Shaping a minibinder against a STAS/SEC14 domain protein

The starting design is a 65-residue minibinder that rests its first and third helices on a mostly helical patch of its target, a STAS/SEC14 domain-containing protein from the Bacteroidota/Chlorobiota group. All structures and binding effects described here are computed predictions, and none has been measured.

Target sequence: MKYRINFQISGDFLKVELSGNYPLDKFKEISGDIDKVIDENGISKVLVDLRSFEGRFGVFDGITHIENFREESKLLQFAILDMPMNKEKNDFFENASFNRGYKVLFFYSEIEAKKWLGVENAGEFERVLEKEY

Starting design: MSRRDFDEGSEFVRIAKRAGYSDEDAREIFDLAFDVLEEDPDIDDDDLFIEAFLRLVEKRRRRRQ

Predicted structure:
């Protein structure tokens, strides 16, 4: 199974696009890559676009993932762009993230996600990293 | 399945506590999950937990209005 990750930056805004299908056990590597890009570029606002990605956490795995968020991420805003069919589980993950102090919201419209992040007028993007697996 | 068996061995109670819910909220989710099981005994575990969670959210919303 192949998947692709694209990282693009505009100022302090990071857009992460995931596509394809892969085993969820690789998500630690993806999270590590995101954290590295955040740290190296002074990112404070992240959009993660999952709309072309086939894998999703079950409840238990999703909670384990949230438990492993680093403390530094509490200073950031994470907007997750997903499909409406996943809304019920996403509402739970949103709540669980807030219980632990993280600013994570799920969106089903890119316009609304960018509005919440305050980046609707983001300018020129620079591609930082692209990976295929 | 009794409430005691559900609570003591239930991954659902453990998940709720790991998600940062209080003991009180975890018990409420457990009670709501039991109601869901009575209505749909064949529901899978993820759907059971999510449905119980959604009922808690709706119950809390109604009390605020």
């Amino acid at each position: 199974m192949k998947y692709r990750i694209n990282f693009q930056i505009s100022g302090d805004f990071l857009k992460v696009e995931l596509s394809g299908n892969y085993p969820l056990d690789k998500f630690k590597e993806i999270s590590g890559d995101i954290d590295k890009v955040i740290d190296e570029n002074g990112i404070s606002k992240v959009l993660v676009d999952l709309r072309s990605f086939e894998g999703r956490f079950g409840v238990f795995d999703g909670i384990t993932h949230i438990e492993n968020f680093r403390e530094e991420s509490k200073l950031l805003q994470f907007a997750i762009l997903d499909m409406p069919m996943n809304k019920e589980k996403n509402d739970f993950f949103e709540n669980a993230s807030f219980n632990r102090g993280y600013k994570v919201l799920f969106f089903y419209s890119e316009i609304e996600a960018k509005k919440w992040l305050g980046v609707e007028n983001a300018g020129e993007f620079e591609r930082v990293l692209e990976k295929e697996y | 399945m009794s409430r005691r068996d559900f609570d003591e061995g239930s991954e659902f109670v453990r998940i709720a506590k790991r998600a940062g819910y209080s003991d009180e909220d975890a018990r409420e989710i457990f009670d709501l999950a039991f109601d869901v099981l009575e209505e749909d005994p064949d529901i899978d575990d993820d759907d059971l937990f999510i449905e119980a969670f959604l009922r808690l959210v709706e119950k809390r919303r109604r009390r605020r209005q």

From helix 1, the binder's I15, R18 and A19 meet a surface that includes target F60 and I63, with R18 forming a salt bridge to target E67. The binder's Y21, in the following loop, hydrogen-bonds to target N95. From helix 3, D46, F49, I50, F53 and L54 cover a stretch that includes target V59, E88, D91 and F92.

1. What does F49→V do in the binder's third helix? It is expected to enhance affinity. Phenylalanine lies against target V59 and F92, and valine keeps both while also reaching target F60, as the binder's D46 now does too. The smaller side chain may let the helix settle more snugly on this hydrophobic patch. This becomes the best design so far.

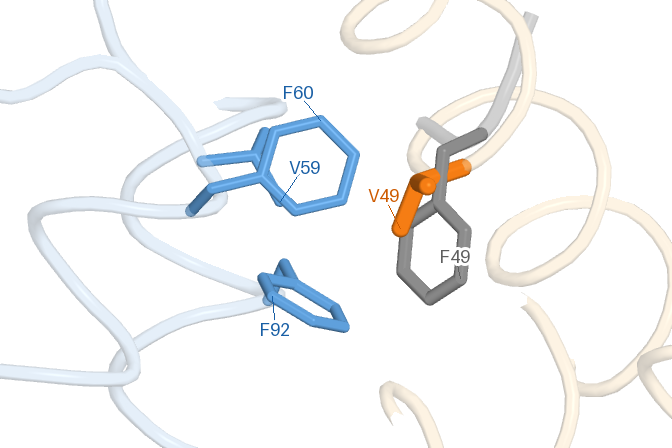
F49→V with target V59, F60 and F92; in the close-ups the old side chain is gray, the new one orange and the target's residues blue. Here and below, any dashes link polar atoms that lie close in one sampled model; the discussion ignores those that don't recur across predictions.

2. How does V13→Y, in helix 1, compare? Affinity is expected to rise again, and the substitution is kept. Neither residue makes steady contact with the target. Elsewhere, target I63 gains the binder's I15 and loses A19, while the binder's D46 leaves target F60. These shifts do not clearly explain the gain.

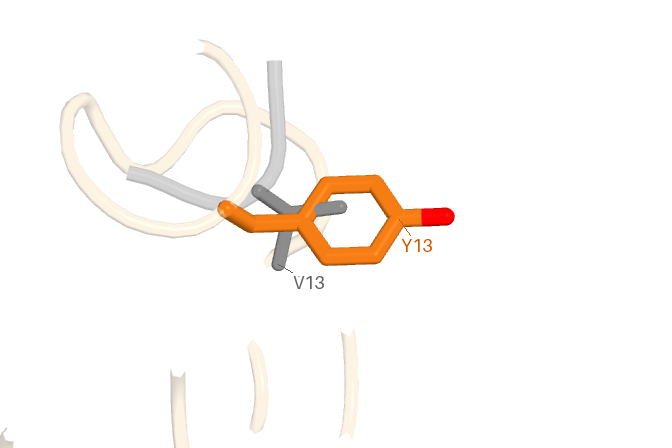
V13→Y, with no target residue close enough to be drawn.

3. What follows from L54→A in helix 3? A large reduction in affinity is expected, so leucine stays. It packs against target E88, whereas alanine has no lasting contact. Glutamate has a nonpolar stem beneath its charged tip, and alanine is probably too short to cover it.

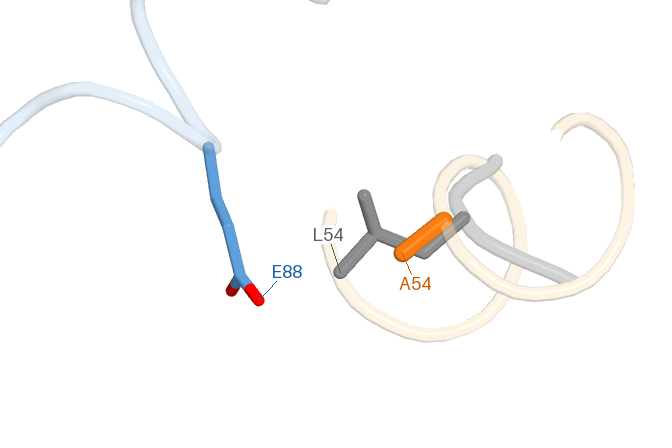
L54→A beside target E88.

4. How does the binder fare with A19→M + F53→E? The pair is expected to reduce affinity sharply and is dropped. Methionine keeps alanine's contacts and adds target I63. Glutamate hydrogen-bonds to target N95 but gives up the ring's packing on D91, and the binder's E51 now sits near the like-charged target E88. Extra negative charge may suit this acidic area poorly, though crowding by methionine could also contribute.

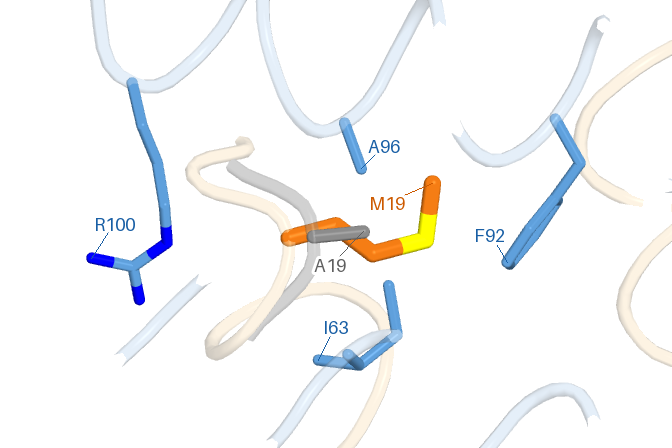
A19→M with target I63, F92, A96 and R100.

5. What about F53→Y? Expected affinity is about the same, and phenylalanine is retained. Tyrosine still lies against target D91 and F92 but no longer against N95. The aromatic ring they share seems to do the useful work, with no net benefit from the hydroxyl.

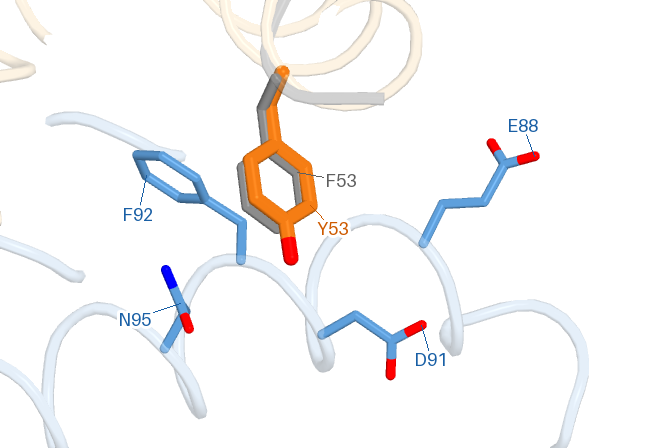
F53→Y with target E88, D91, F92 and N95.

6. Where does I15→Y + L54→N lead? It is expected to reduce affinity greatly, and neither substitution is kept. Tyrosine meets target F60 and I63 just as isoleucine does. Asparagine only grazes target E88, and the binder's I50 loses target F92. The visible losses are on helix 3, but this design cannot separate the two substitutions.

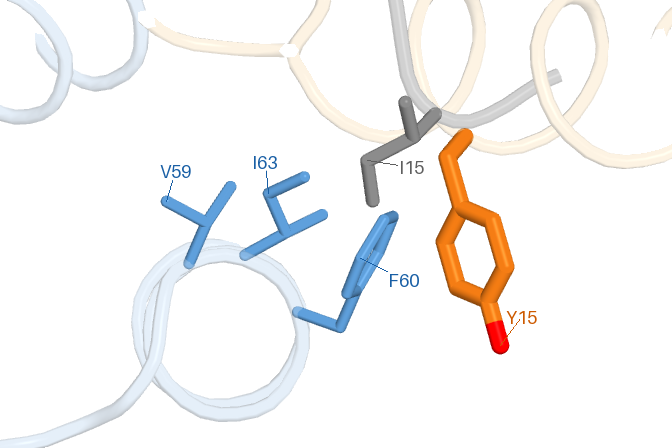
I15→Y with target V59, F60 and I63.

7. What happens with R18→Y in helix 1? The expected loss of affinity is large, so arginine remains. It packs against target I63 and E67, forms the salt bridge with E67 and hydrogen-bonds to T64, while its backbone bonds to target R100. The tyrosine design cannot be placed with confidence, leaving its contacts unknown. A neutral, rigid ring probably cannot replace arginine's charge and flexible reach.

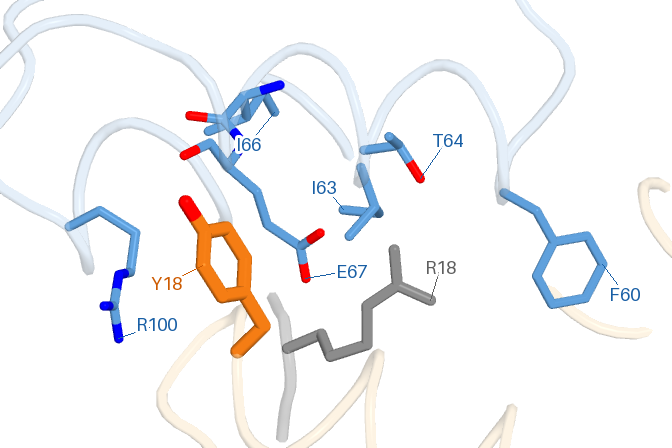
R18→Y with target F60, I63, T64, I66, E67 and R100.

8. How does helix 3 respond to D45→E + V49→Y? Together they are expected to reduce affinity severely and are set aside. D45 touches target F60 in the best design so far, but glutamate makes no steady contact. Tyrosine keeps only target V59, losing valine's F60 and F92. That fits a preference for a compact residue at 49, although D45→E may share the responsibility.

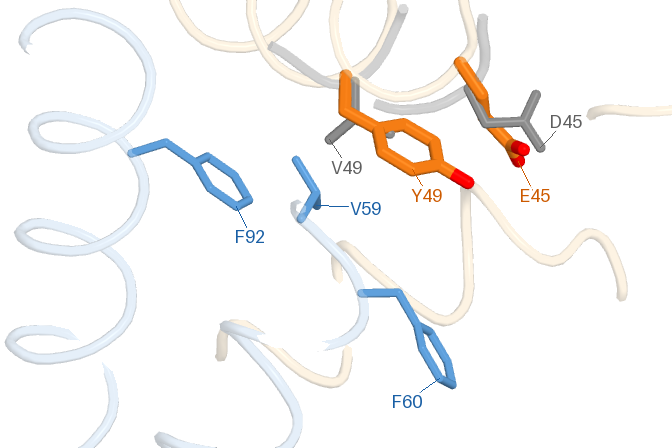
V49→Y + D45→E with target V59, F60 and F92.

9. What does L54→N do by itself? It is expected to reduce affinity steeply, and leucine again stays. The short, polar asparagine hardly reaches target E88, which leucine packs against. This substitution could therefore account for the loss in design 6, leaving the effect of I15→Y unresolved.

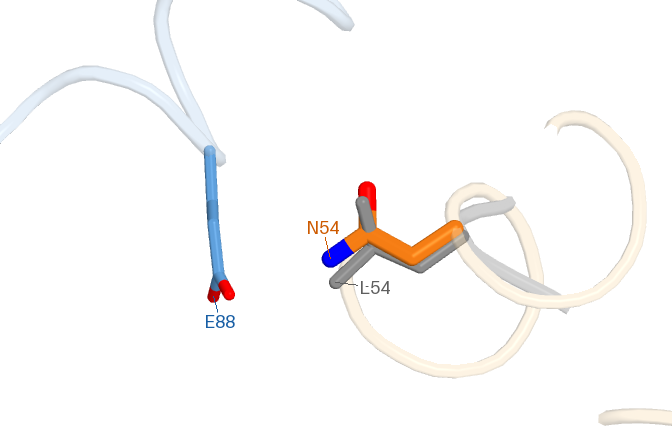
L54→N beside target E88.

10. What comes of Y21→L + D46→E? Expected affinity falls a long way, and the pair is discarded. In the best design so far, Y21 only brushes target F92, N95 and N99, while D46 sits against target G58 and V59 and hydrogen-bonds to the V59 backbone. The new design has no reliable modelled placement. Glutamate's extra length might spoil that backbone bond, but leucine's part is unknown.

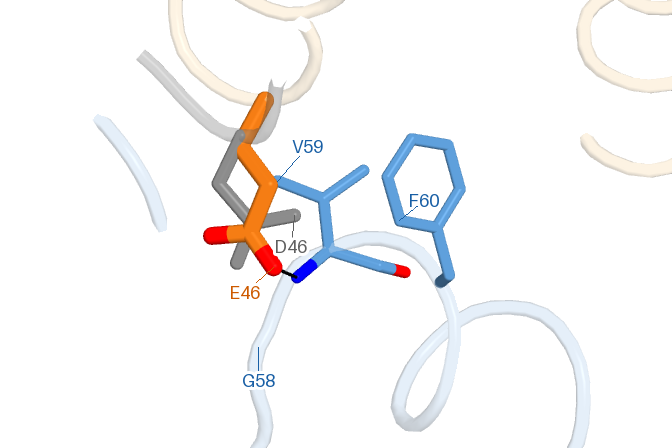
D46→E with target G58, V59 and F60.

11. How do S2→P + K17→R affect the design? They are expected to leave affinity essentially unchanged and are not adopted. Neither position, in the opening loop or in helix 1, holds a steady target contact before or after. The binder's D45 slips off target F60 at no evident cost.

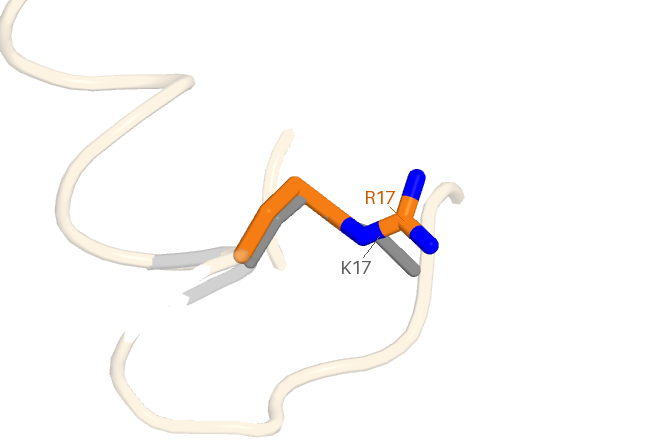
K17→R, with no target residue near enough to be shown.

12. What is the effect of G20→S + L54→M? A large drop in affinity is expected, so both are left behind. Serine rests against target N99, which glycine scarcely touches, and methionine keeps leucine's contact with target E88. The contacts do not explain the drop. The loop may need glycine's backbone freedom, or position 54 may need leucine's branched shape.

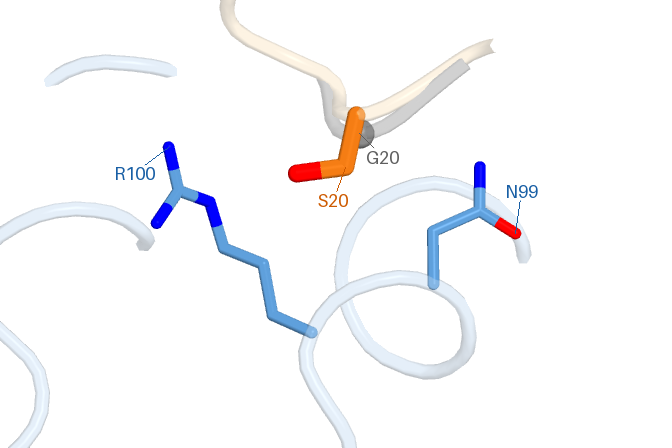
G20→S with target N99 and R100.

13. What do E11→R + V57→R bring? They are expected to enhance affinity, giving a new best design so far. R11 packs against target F60, which glutamate only skims. R57 forms a salt bridge with target D91, where valine has no steady contact, although the binder's D45 leaves target F60. Arginine suits both aromatic and acidic partners, so either substitution could be responsible.

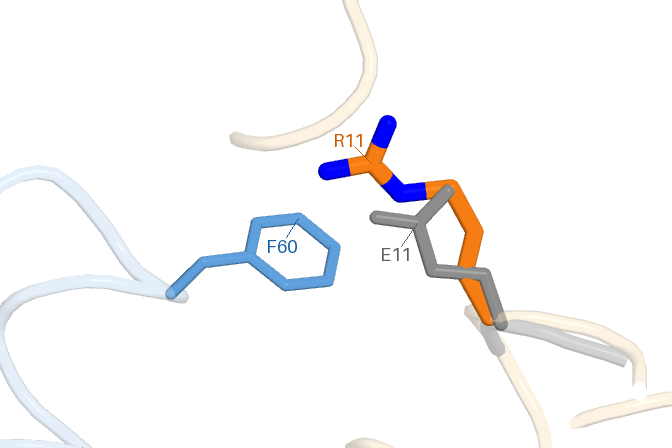
E11→R beside target F60.

14. What does I50→V change in helix 3? Little change in affinity is expected, and isoleucine is kept. Valine, one carbon smaller, holds on to target E88 and K89 but loses V59 and F92. The binder's V49 also covers those residues, which may make the loss tolerable.

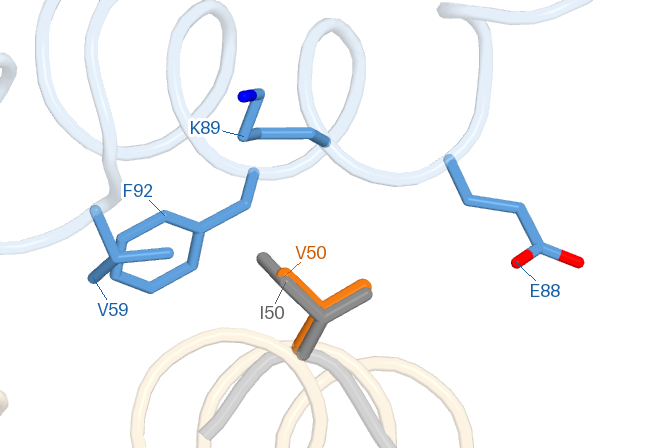
I50→V with target V59, E88, K89 and F92.

15. And I50→V + F53→Y together? The combination is expected to reduce affinity and is not carried forward. Valine again loses target V59 and F92, while tyrosine keeps the ring's contacts with target D91, F92 and N95. Each was about neutral alone, though F53→Y was tried in an earlier design. Perhaps altering both neighbors of target F92 costs more than altering either.

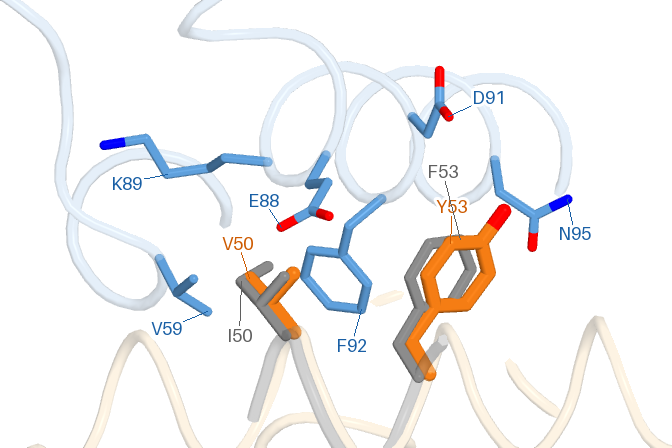
I50→V + F53→Y with target V59, E88, K89, D91, F92 and N95.

16. How does I15→V + V49→F turn out? Affinity is expected to decrease, so the best design so far stands. V15 keeps target F60 but loses I63, and F49 keeps target V59 and F92 but loses F60. The binder's Y21 gains target F92, evidently without compensating. The result agrees with design 1, though the shorter residue at 15 may also matter.

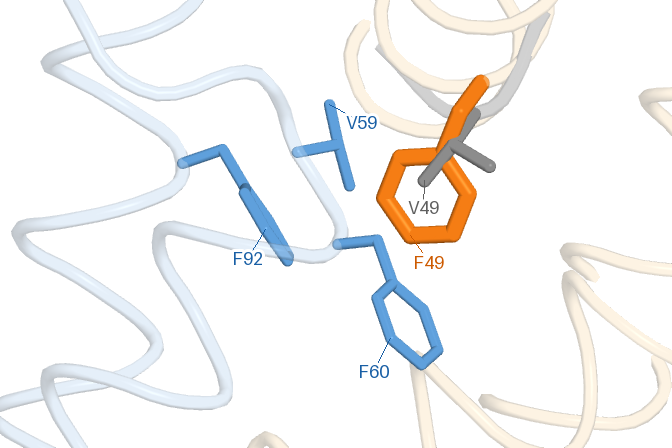
V49→F with target V59, F60 and F92.

17. What does F53→Y do alone, now that R11 and R57 are present? Once more, expected affinity barely moves, and phenylalanine stays. Tyrosine lies against target D91 and F92 and trades packing on N95 for a hydrogen bond, while the binder's D45 regains target F60. The new bond may merely replace one with water.

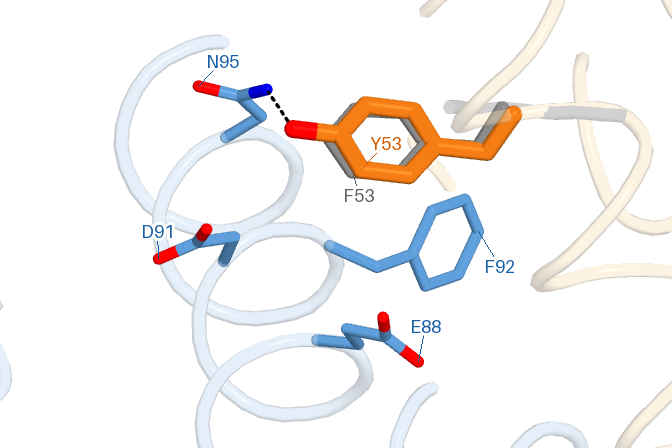
F53→Y with target E88, D91, F92 and N95.

18. What about I29→L + F53→Y? This pair is expected to reduce affinity and is not kept. Position 29, in helix 2, has no steady target contact either way. Tyrosine keeps the ring's contacts and bonds to the backbone of target D91. The binder's A19 shifts from target F92 to I63, and D45 touches target F60. Since F53→Y alone is neutral, I29→L or the pairing is the likely cause, perhaps through altered packing within the binder.

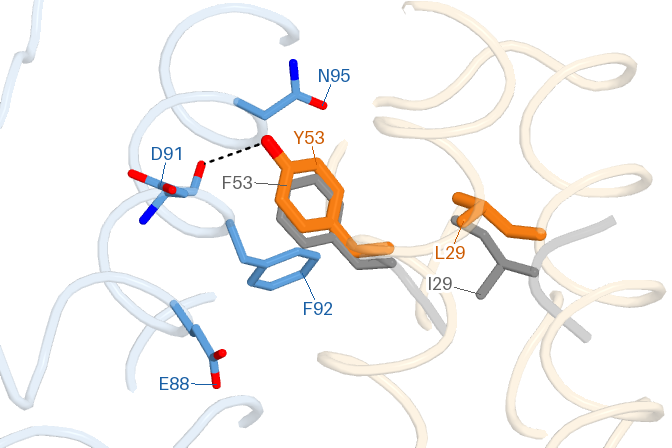
F53→Y + I29→L with target E88, D91, F92 and N95.

19. What results from Y21→M + F30→L? An enhancement of affinity is expected, and both are kept. In the loop, tyrosine's hydrogen bond to target N95 gives way to methionine packing against target F92, and the binder's D45 returns to target F60. Position 30, in helix 2, makes no steady target contact before or after. Flexible, nonpolar methionine plausibly suits the F92 ring, but an internal effect of L30 cannot be excluded.

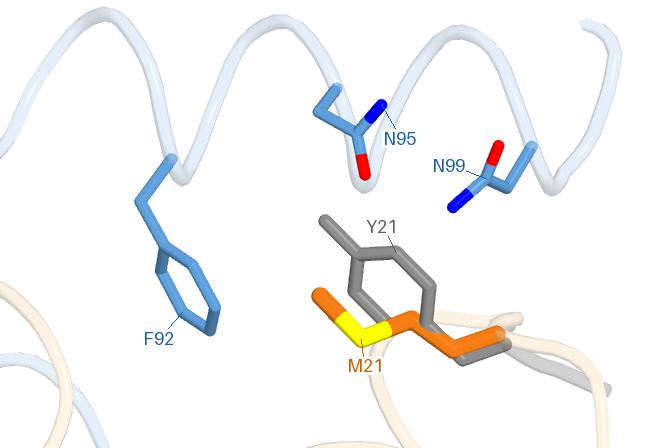
Y21→M with target F92, N95 and N99.

Design 19 is the best overall, carrying E11→R + V13→Y + Y21→M + F30→L + F49→V + V57→R. Its modelled interface is confident, and it is expected to bind far more strongly than the starting design.

Final design: MSRRDFDEGSRFYRIAKRAGMSDEDAREILDLAFDVLEEDPDIDDDDLVIEAFLRLREKRRRRRQ

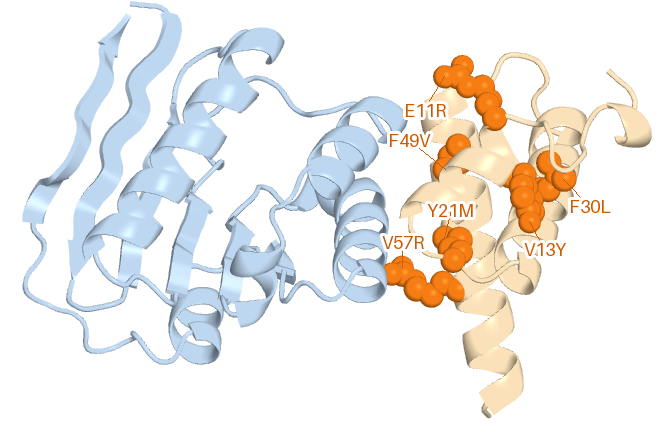
The whole final complex, with the target pale blue, the binder pale orange and the side chains that differ from the start as orange spheres.

What does this target want from a binder? The predictions favor nonpolar cover for target V59, F60, I63 and F92: a compact valine at binder position 49, isoleucines at 15 and 50, and an aromatic ring at 53. They also favor leucine at 54 against target E88 and arginine at 18 against target E67 and T64. On evidence from paired substitutions only, they support R11 by target F60, R57 by target D91 and M21 by target F92, along with keeping A19, G20 and the backbone-bonding D46. Positions away from the interface can matter too, as Y13 shows.

The predictions argue against short residues at binder position 54, tyrosine at 18 and large rings at 49, and less certainly against glutamate at 46 or 53. Tyrosine at 53 and valine at 50 are each tolerated, but their combination is disfavored.